Editing a minibinder against a diguanylate cyclase

The target is a diguanylate cyclase from Rhodanobacteraceae.

Target sequence: MSSPPETPPTLPLPAFGGFREAAQACLSMLRARTGIGAWFFTRVDGGDWLVLAAADDCYGVRSGDALKWADSICSRMVRGGPCVVADVSAHAPYATAPIVRHGIGAYLGVPVQLDHGAIGTLCGIDPQMVPVDVERWLPVVQLCAQMLATLWCHDVHLKETQRRAERAELEATTDAMTGIFNRRGWRELLALEEQRCRDEHTTAGVVVVDLDHLKRTNDSQGHSAGDALIQRAAKEICTTVRASDVVARLGGDEFVVLILDVGPTELARQAARIEQALRTAGVAATLGYSWRGPDRDLGEAYREADLLMLDAKRGRHRVAP

Starting binder sequence: MTRREYRRYLFLEMLFSDAQYRFFLAMLRRFAEGDIGARDFQRDWRDFQRDLHRRYRRALARI

Modelled complex:
């Protein structure tokens, strides 16, 4: 009973459509019809409030921006606040939210569940209060949120599948000692993910890890001990990060990690988890990390993370004669 | 999975995503033009999802 793939009968399309195009159409329709000038579809990631899509005439917010979740009206709404407030100044719990200092007179927002149980929102804000009849839009906004969440979850799954296909193409890119990616694999995967971040307005982070005292271990206990330390480090990093994240060894004592689809607060938390896992496993290491947001690229983030790691390592050596 | 298996799976996922996108846009246009109401929009989306997932499961089983 299966049918061949069907092409919709309308205009020729340049490629397959997806979440980004649907979200833009939906947010633009809401902006045009509701009288509310800025609309966002968002995902919460730890303390980060990630903007997945935006149609914003008022505030300059763009896809890929990360804001503080705790500052938002949405964070109060998901904890039991009203979904519709035509005059924010008349609702004290929202009026006192830090985000309101940017000039918010009206709010309409709904929660939605996203990938891996993450909290998402579809929300609109306007600098001025709006007529009370705006609440008639709430059922439509709720429906749009559910539909966009469905498309988002499929988009996430599609990206994960694409990354697995890319990794399957990289045959000669693994480090023989550890089985993780080598320098060549790192370089290629970093370039592919940067292009994806540009095309899809996603964000990522880089963690650089340098093992302390590897030479000393080799000199005092032999190269088998140093190799065991390297293999243990690779294992602990891999078990700490997600399977979709990239772990590579660039040489002797240096590891790099590309953490996908992450905000800056969660990146810091992930770096701390890597450091703790290594410490618990008896692996002394120095870390640096840097976030790739919308205004920079992954190469810049890698160089900054590397410099921060080297700075931290140099500071420790100066203290220890 | 092998390279070929990932490519077939990726193609299937792209078709599934594209079908949802096109249906959503068509329904959004009709709603914005006043041709359907919110209740009809919700029902038709639900019915579409059910049919699409049935077709997806059949296609997936053949990979």
């Amino acid at each position: 009973m299966s049918s061949p793939p069907e092409t919709p009968p309308t205009l020729p399309l340049p490629a397959f459509g997806g979440f980004r195009e649907a979200a833009q159409a939906c947010l633009s329709m809401l902006r045009a019809r509701t009288g509310i000038g800025a609309w966002f579809f968002t995902r919460v990631d730890g303390g980060d409030w990630l903007v997945l899509a935006a149609a914003d005439d008022c505030y300059g917010v763009r896809s890929g921006d990360a804001l503080k979740w705790a500052d938002s009206i949405c964070s109060r709404m998901v904890r039991g606040g009203p979904c519709v407030v035509a005059d924010v100044s008349a609702h004290a719990p929202y009026a006192t939210a830090p985000i309101v200092r940017h000039g918010i007179g009206a709010y309409l927002g709904v929660p939605v569940q996203l990938d891996h149980g993450a909290i998402g929102t579809l929300c609109g804000i306007d600098p001025q209060m709006v007529p009370v009849d705006v609440e008639r839009w709430l059922p439509v906004v709720q429906l749009c949120a559910q539909m966009l969440a469905t498309l988002w979850c499929h988009d996430v799954h599609l990206k994960e599948t694409q990354r697995r296909a890319e990794r399957a193409e990289l045959e000669a890119t693994t480090d023989a000692m550890t089985g993780i990616f080598n320098r060549r694999g790192w370089r290629e995967l970093l370039a592919l993910e940067e292009q994806r971040c540009r095309d899809e307005h996603t964000t990522a982070g880089v963690v650089v890890v340098d093992l302390d005292h590897l030479k000393r271990t080799n000199d005092s206990q032999g190269h088998s001990a140093g190799d065991a330390l390297i293999q243990r480090a690779a294992k602990e990093i891999c078990t700490t990060v997600r399977a979709s994240d990239v772990v590579a060894r660039l040489g002797g004592d240096e590891f790099v990690v590309l953490i996908l689809d992450v905000g800056p607060t969660e990146l810091a938390r992930q770096a701390a988890r890597i450091e703790q896992a290594l410490r618990t496993a008896g692996v002394a290491a120095t870390l640096g990390y840097s976030w790739r947001g919308p205004d920079r690229d992954l190469g810049e983030a890698y160089r900054e993370a590397d410099l921060l790691m080297l700075d931290a390592k140099r500071g420790r050596h100066r203290v220890a004669p | 999975m092998t390279r070929r298996e990932y490519r077939r799976y990726l193609f299937l996922e792209m078709l599934f995503s594209d079908a949802q996108y096109r249906f959503f846009l068509a329904m959004l246009r009709r709603f914005a033009e006043g041709d359907i109401g919110a209740r009809d929009f919700q029902r038709d989306w639900r019915d579409f999802q059910r049919d699409l997932h049935r077709r997806y499961r059949r296609a997936l089983a053949r990979i």

All structures and effects on binding described here are computed predictions, not measurements.

Round 1. Problem: The starting binder is the first working design, meaning the best so far. Are the edits Y21F and W45D a predicted gain, loss or wash? Solution: A large loss, with no reliable pose. In the working design, Y21 on the binder's first helix lies against target G17, G18, E21 and A22, while W45 on its second covers target M147 and T150. Removing a hydroxyl or trading a large ring for a charge could each be costly. Both edits are dropped.

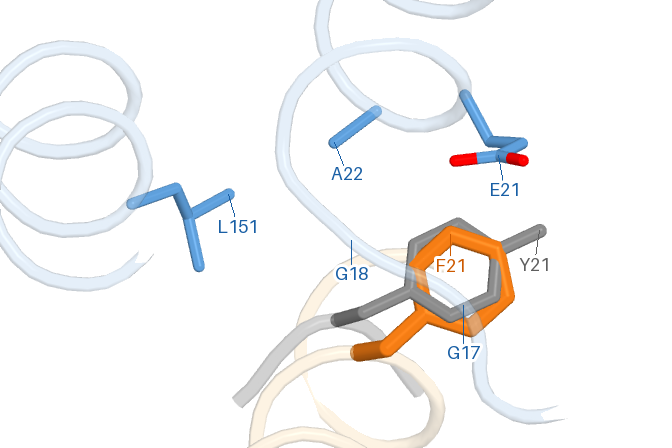
Y21F overlaid on the earlier pose near target G17, G18, E21 and A22, with the old side chain gray, the new one orange and target residues blue. Each close-up shows one of several predicted models, with close polar atoms joined by dashes; some don't hold up in repeat predictions, and the text doesn't count them.

Round 2. Problem: What is the predicted effect of Q20E with A38P? Solution: Decline, so neither stays. Binder Q20 rests on target L151, and A38 only grazes target V140 and L143. The variant's placement is uncertain, but a charge beside leucine or a proline in the second helix may be unwelcome.

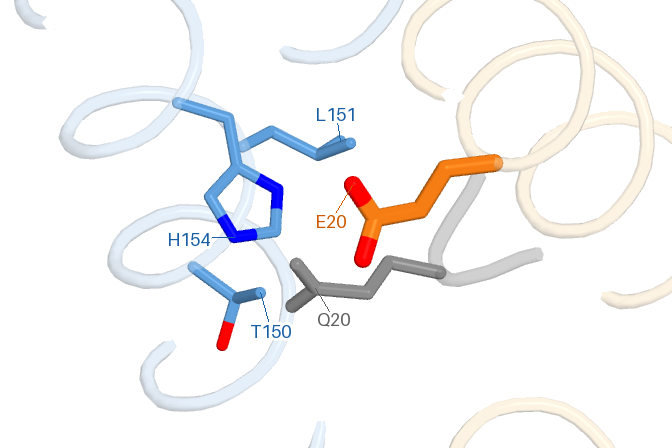
Q20E beside target T150, L151 and H154.

Round 3. Problem: Is the L10W and R58A variant expected to bind more tightly than the working design? Solution: No, more weakly, and it is set aside. Binder L10 fits against target T161 and Q162, whereas R58 has no lasting contact. Tryptophan may be too bulky here, though no dependable pose is available to show it.

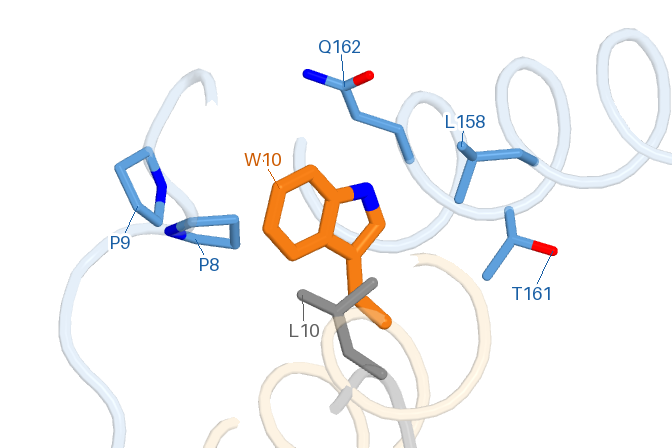
L10W near target L158, T161 and Q162.

Round 4. Problem: Do Y21F and Q42Y tend to improve or spoil predicted binding? Solution: They spoil it badly and are discarded, with no convincing pose. Binder Y21 normally meets the target around G18 and A22, and Q42 touches target L143. This second setback involving Y21F suggests that the hydroxyl matters, although the edit is never tested alone.

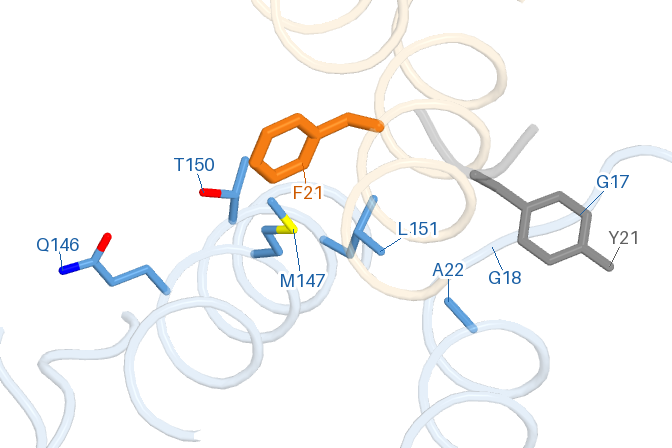
Y21F superimposed on the earlier pose, with target G17, G18, A22 and L151.

Round 5. Problem: After R7M and L28I, how well is the binder expected to bind? Solution: Probably less well, so the working design stands. Methionine cannot keep binder R7's salt bridge to target E169, and isoleucine, branching nearer the backbone, may not match L28's fit against target A25, C26 and M29. The new pose is too uncertain to tell.

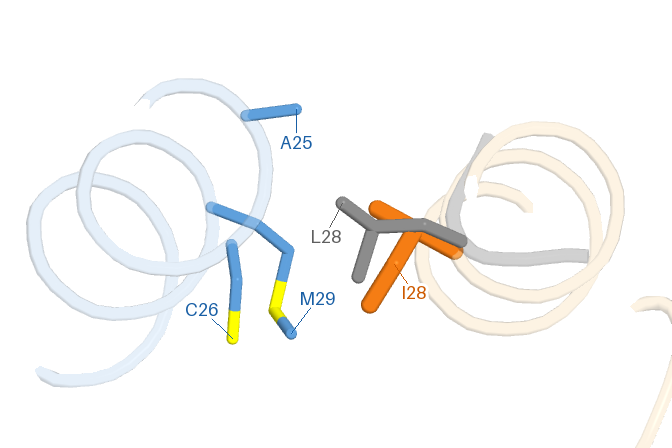
L28I next to target A25, C26 and M29.

Round 6. Problem: Are F16Q and F31S a predicted gain, loss or wash? Solution: A heavy loss, and neither is kept. Binder F16 leans on target H154, and F31 on target V140. Two aromatic rings give way to polar groups, which plausibly removes useful packing, and the model cannot place the variant reliably.

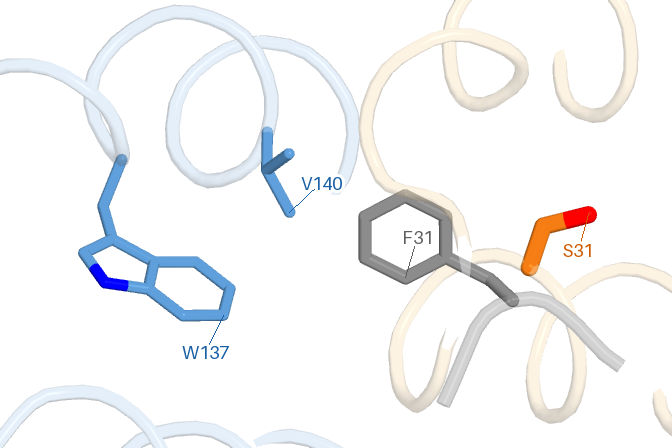
F31S overlaid on the earlier pose near target W137 and V140.

Round 7. Problem: What word describes the predicted effect of M27I with Q42R? Solution: Improvement, and a large one. Binder M27 has no stable contact, but I27 reaches target M147, while R42 keeps glutamine's contact with target L143. Binder Y21 gains packing on target F19 and L151 and a hydrogen bond to the F19 backbone, though some contacts with target F16 and G17 go. Added nonpolar packing may explain the gain, but neither edit can claim it alone. Both enter the working design.

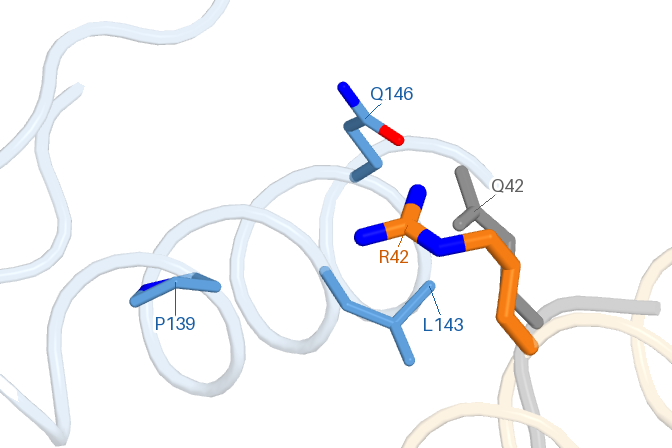
Q42R alongside target P139, L143 and Q146.

Round 8. Problem: Do Y6S and Q49E give tighter predicted binding than the working design? Solution: No, it is weaker, and both are dropped. Binder Y6 spans target R164, A165 and A168, contacts that the short serine loses. Binder position 49 only brushes target T150 either way, so the missing ring seems the likelier cause.

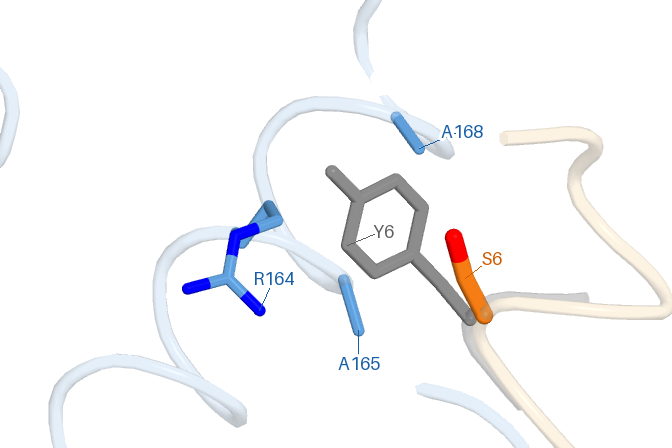
Y6S facing target R164, A165 and A168.

Round 9. Problem: Would F11L with Q20F improve or spoil modelled binding? Solution: The pair spoils it greatly and is rejected. Binder position 11 moves from target L11 to P9. Binder Q20 touches target L151 and hydrogen-bonds to H154; F20 lies against target T150 and H154 but cannot form that bond. Binder I27 also loses target M147. Together with round 2, this hints that position 20 prefers a neutral polar side chain.

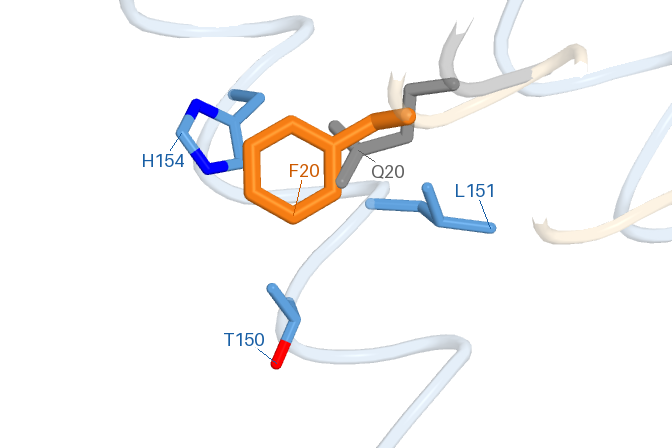
Q20F among target T150, L151 and H154.

Round 10. Problem: How well should the binder bind after R3Q and F31M? Solution: Probably much less well, so neither carries forward. In the working design, binder R3 touches target E169, and F31 contacts target M29 and V140 while its backbone hydrogen-bonds to target R33. No trustworthy pose emerges; the lost charge or the lost ring could be responsible.

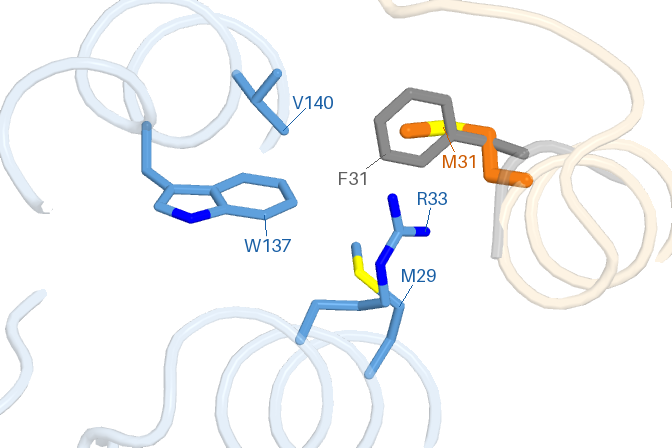
F31M placed on the earlier pose amid target M29, R33, W137 and V140.

Round 11. Problem: For R8E with Y21W, is the prediction a gain, loss or wash? Solution: A large loss, leaving the working design unchanged. Binder R8 touches target P5, which E8 does not. Binder Y21 contacts target G18, F19, A22 and L151, but W21 retains only G18 and loses the hydrogen bond to the F19 backbone. With the Y21F results, this suggests a site suited to tyrosine's particular shape and hydroxyl.

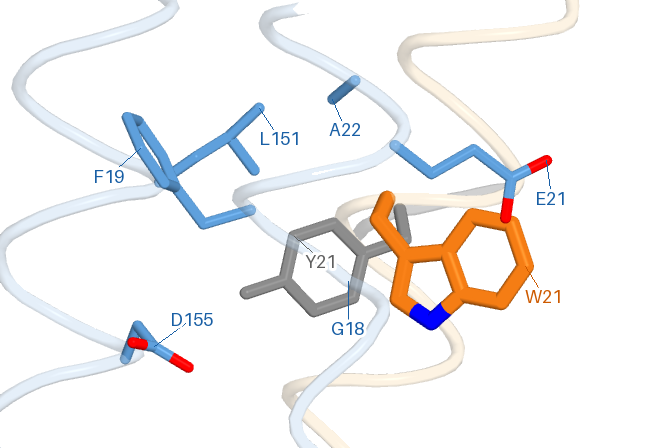
Y21W near target G18, F19, A22 and L151.

Round 12. Problem: In brief, what do F31D and R42V do to predicted binding? Solution: Steep decline, without a credible pose, and both are discarded. Aspartate would bring a charge to binder F31's nonpolar seat at target M29 and V140, and valine may be too short to replace R42 against target L143.

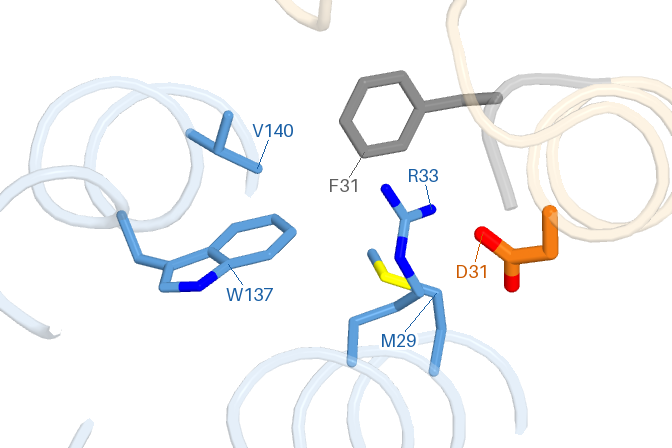
F31D overlaid on the earlier pose near target M29, R33, W137 and V140.

Round 13. Problem: Is the R3E and F31Q variant predicted to bind more tightly than the working design? Solution: No, far more weakly, so it is dropped. Its placement is unresolved, but binder E3 might repel target E169, and polar Q31 seems a poor substitute for a ring against target M29 and V140.

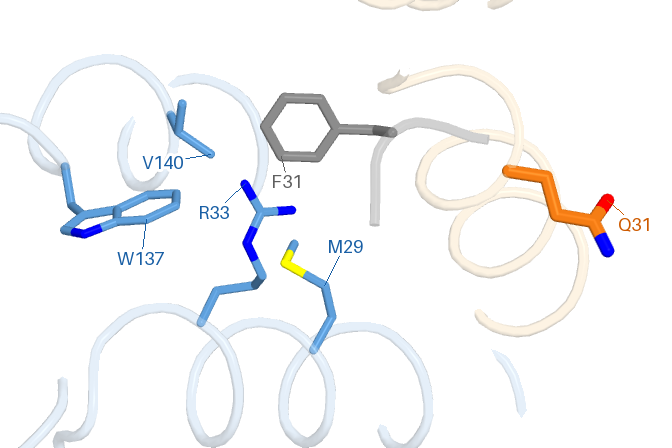
F31Q superimposed on the earlier pose beside target M29, R33, W137 and V140.

Round 14. Problem: Are F31K and R42T expected to improve or spoil binding? Solution: They spoil it severely, and neither stays. Again no pose can be trusted. Lysine probably suits the nonpolar patch at target M29 and V140 no better than aspartate does, and threonine shortens the binder's reach toward target L143.

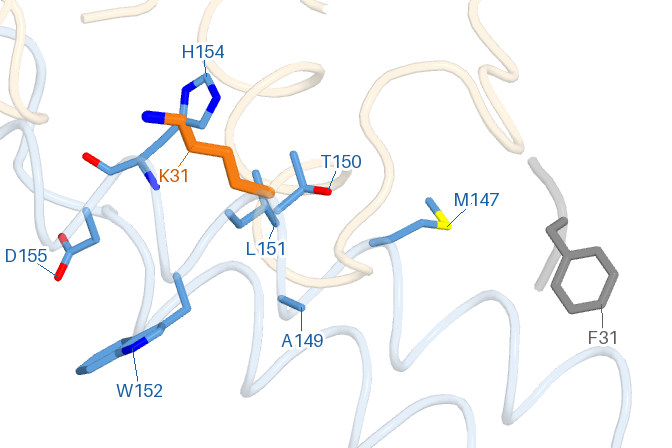
F31K overlaid on the earlier pose, with target M147, T150, L151 and H154 among the residues drawn.

Round 15. Problem: After F31M and Y56F, how well is the binder predicted to bind? Solution: Probably far less well, with no firm pose, and the pair is rejected. Binder Y56 scarcely reaches target H157, so suspicion falls on losing F31 from target M29 and V140. Even nonpolar methionine appears unable to stand in for the flat ring.

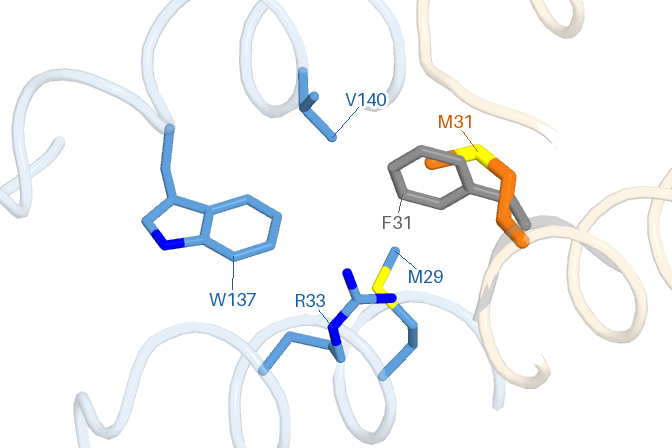
F31M laid onto the earlier pose near target M29, R33, W137 and V140.

Round 16. Problem: Are S17N and F41Y a predicted gain, loss or wash? Solution: A gain, and both join the working design. Binder S17 only skims target L158, whereas N17 lies against target H154 and hydrogen-bonds to it and D155. Binder F41 contacts target L143 and M147, but Y41 merely grazes L143. The pose shifts: binder F31 gains target L143 and C144, while backbone bonds to target R33 are lost. The new polar bonds or the resettled ring may outweigh the losses.

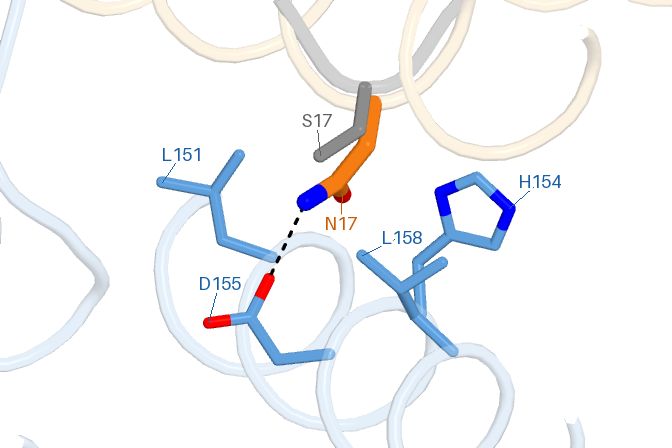
S17N with target L151, H154, D155 and L158.

Round 17. Problem: How do M14Q and R39A affect predicted binding? Solution: Improvement, and both are kept. Binder Q14 preserves methionine's contact with target L158 and adds target F16, while position 39 has no persistent contact before or after. Binder D18 loses its contacts with target P14 and A15, so the contacts do not clearly explain the gain.

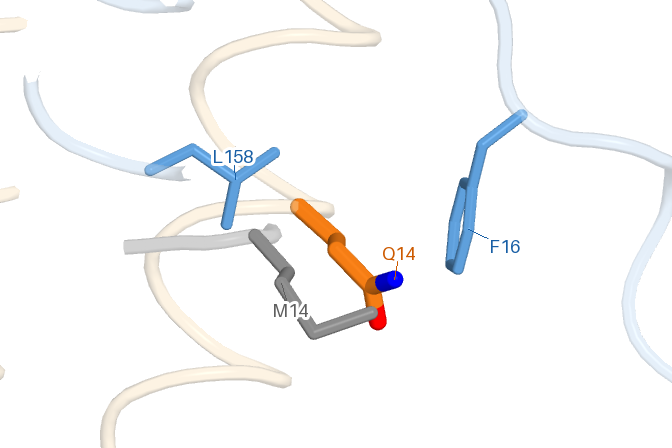
M14Q beside target F16 and L158.

The best design overall carries M14Q, S17N, M27I, R39A, F41Y and Q42R. It is predicted to bind far better than the start, with a confidently modelled interface.

Final binder sequence: MTRREYRRYLFLEQLFNDAQYRFFLAILRRFAEGDIGAADYRRDWRDFQRDLHRRYRRALARI

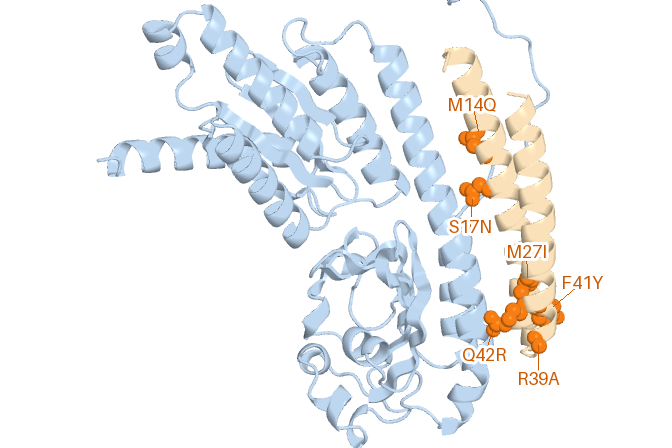
The final complex, with the target pale blue, the binder pale orange and side chains that differ from the start as orange spheres.

The predictions favor a nonpolar core on the binder's first helix: F24, I27, L28 and F31 cover target A22, C26, M29, V140, L143, M147 and L151, supported by W45 from the second helix. They favor phenylalanine at binder position 31 and tyrosine at 21, since every variant replacing either fares much worse, though always alongside another edit.

Around that core, the models favor polar binder side chains at 13, 17 and 20 near target H154, glutamine at 14 by target F16 and L158, and arginine at 42, which finally lies on target L143 and hydrogen-bonds to Q146. Binder Y6 and L10 provide packing along the target helix from T161 to A168, with R3 and R7 facing target E169. The predictions argue against charged or polar replacements for binder F31 and W45, shrinking Y6, enlarging L10 or Y21, and removing the positive charges opposite target E169.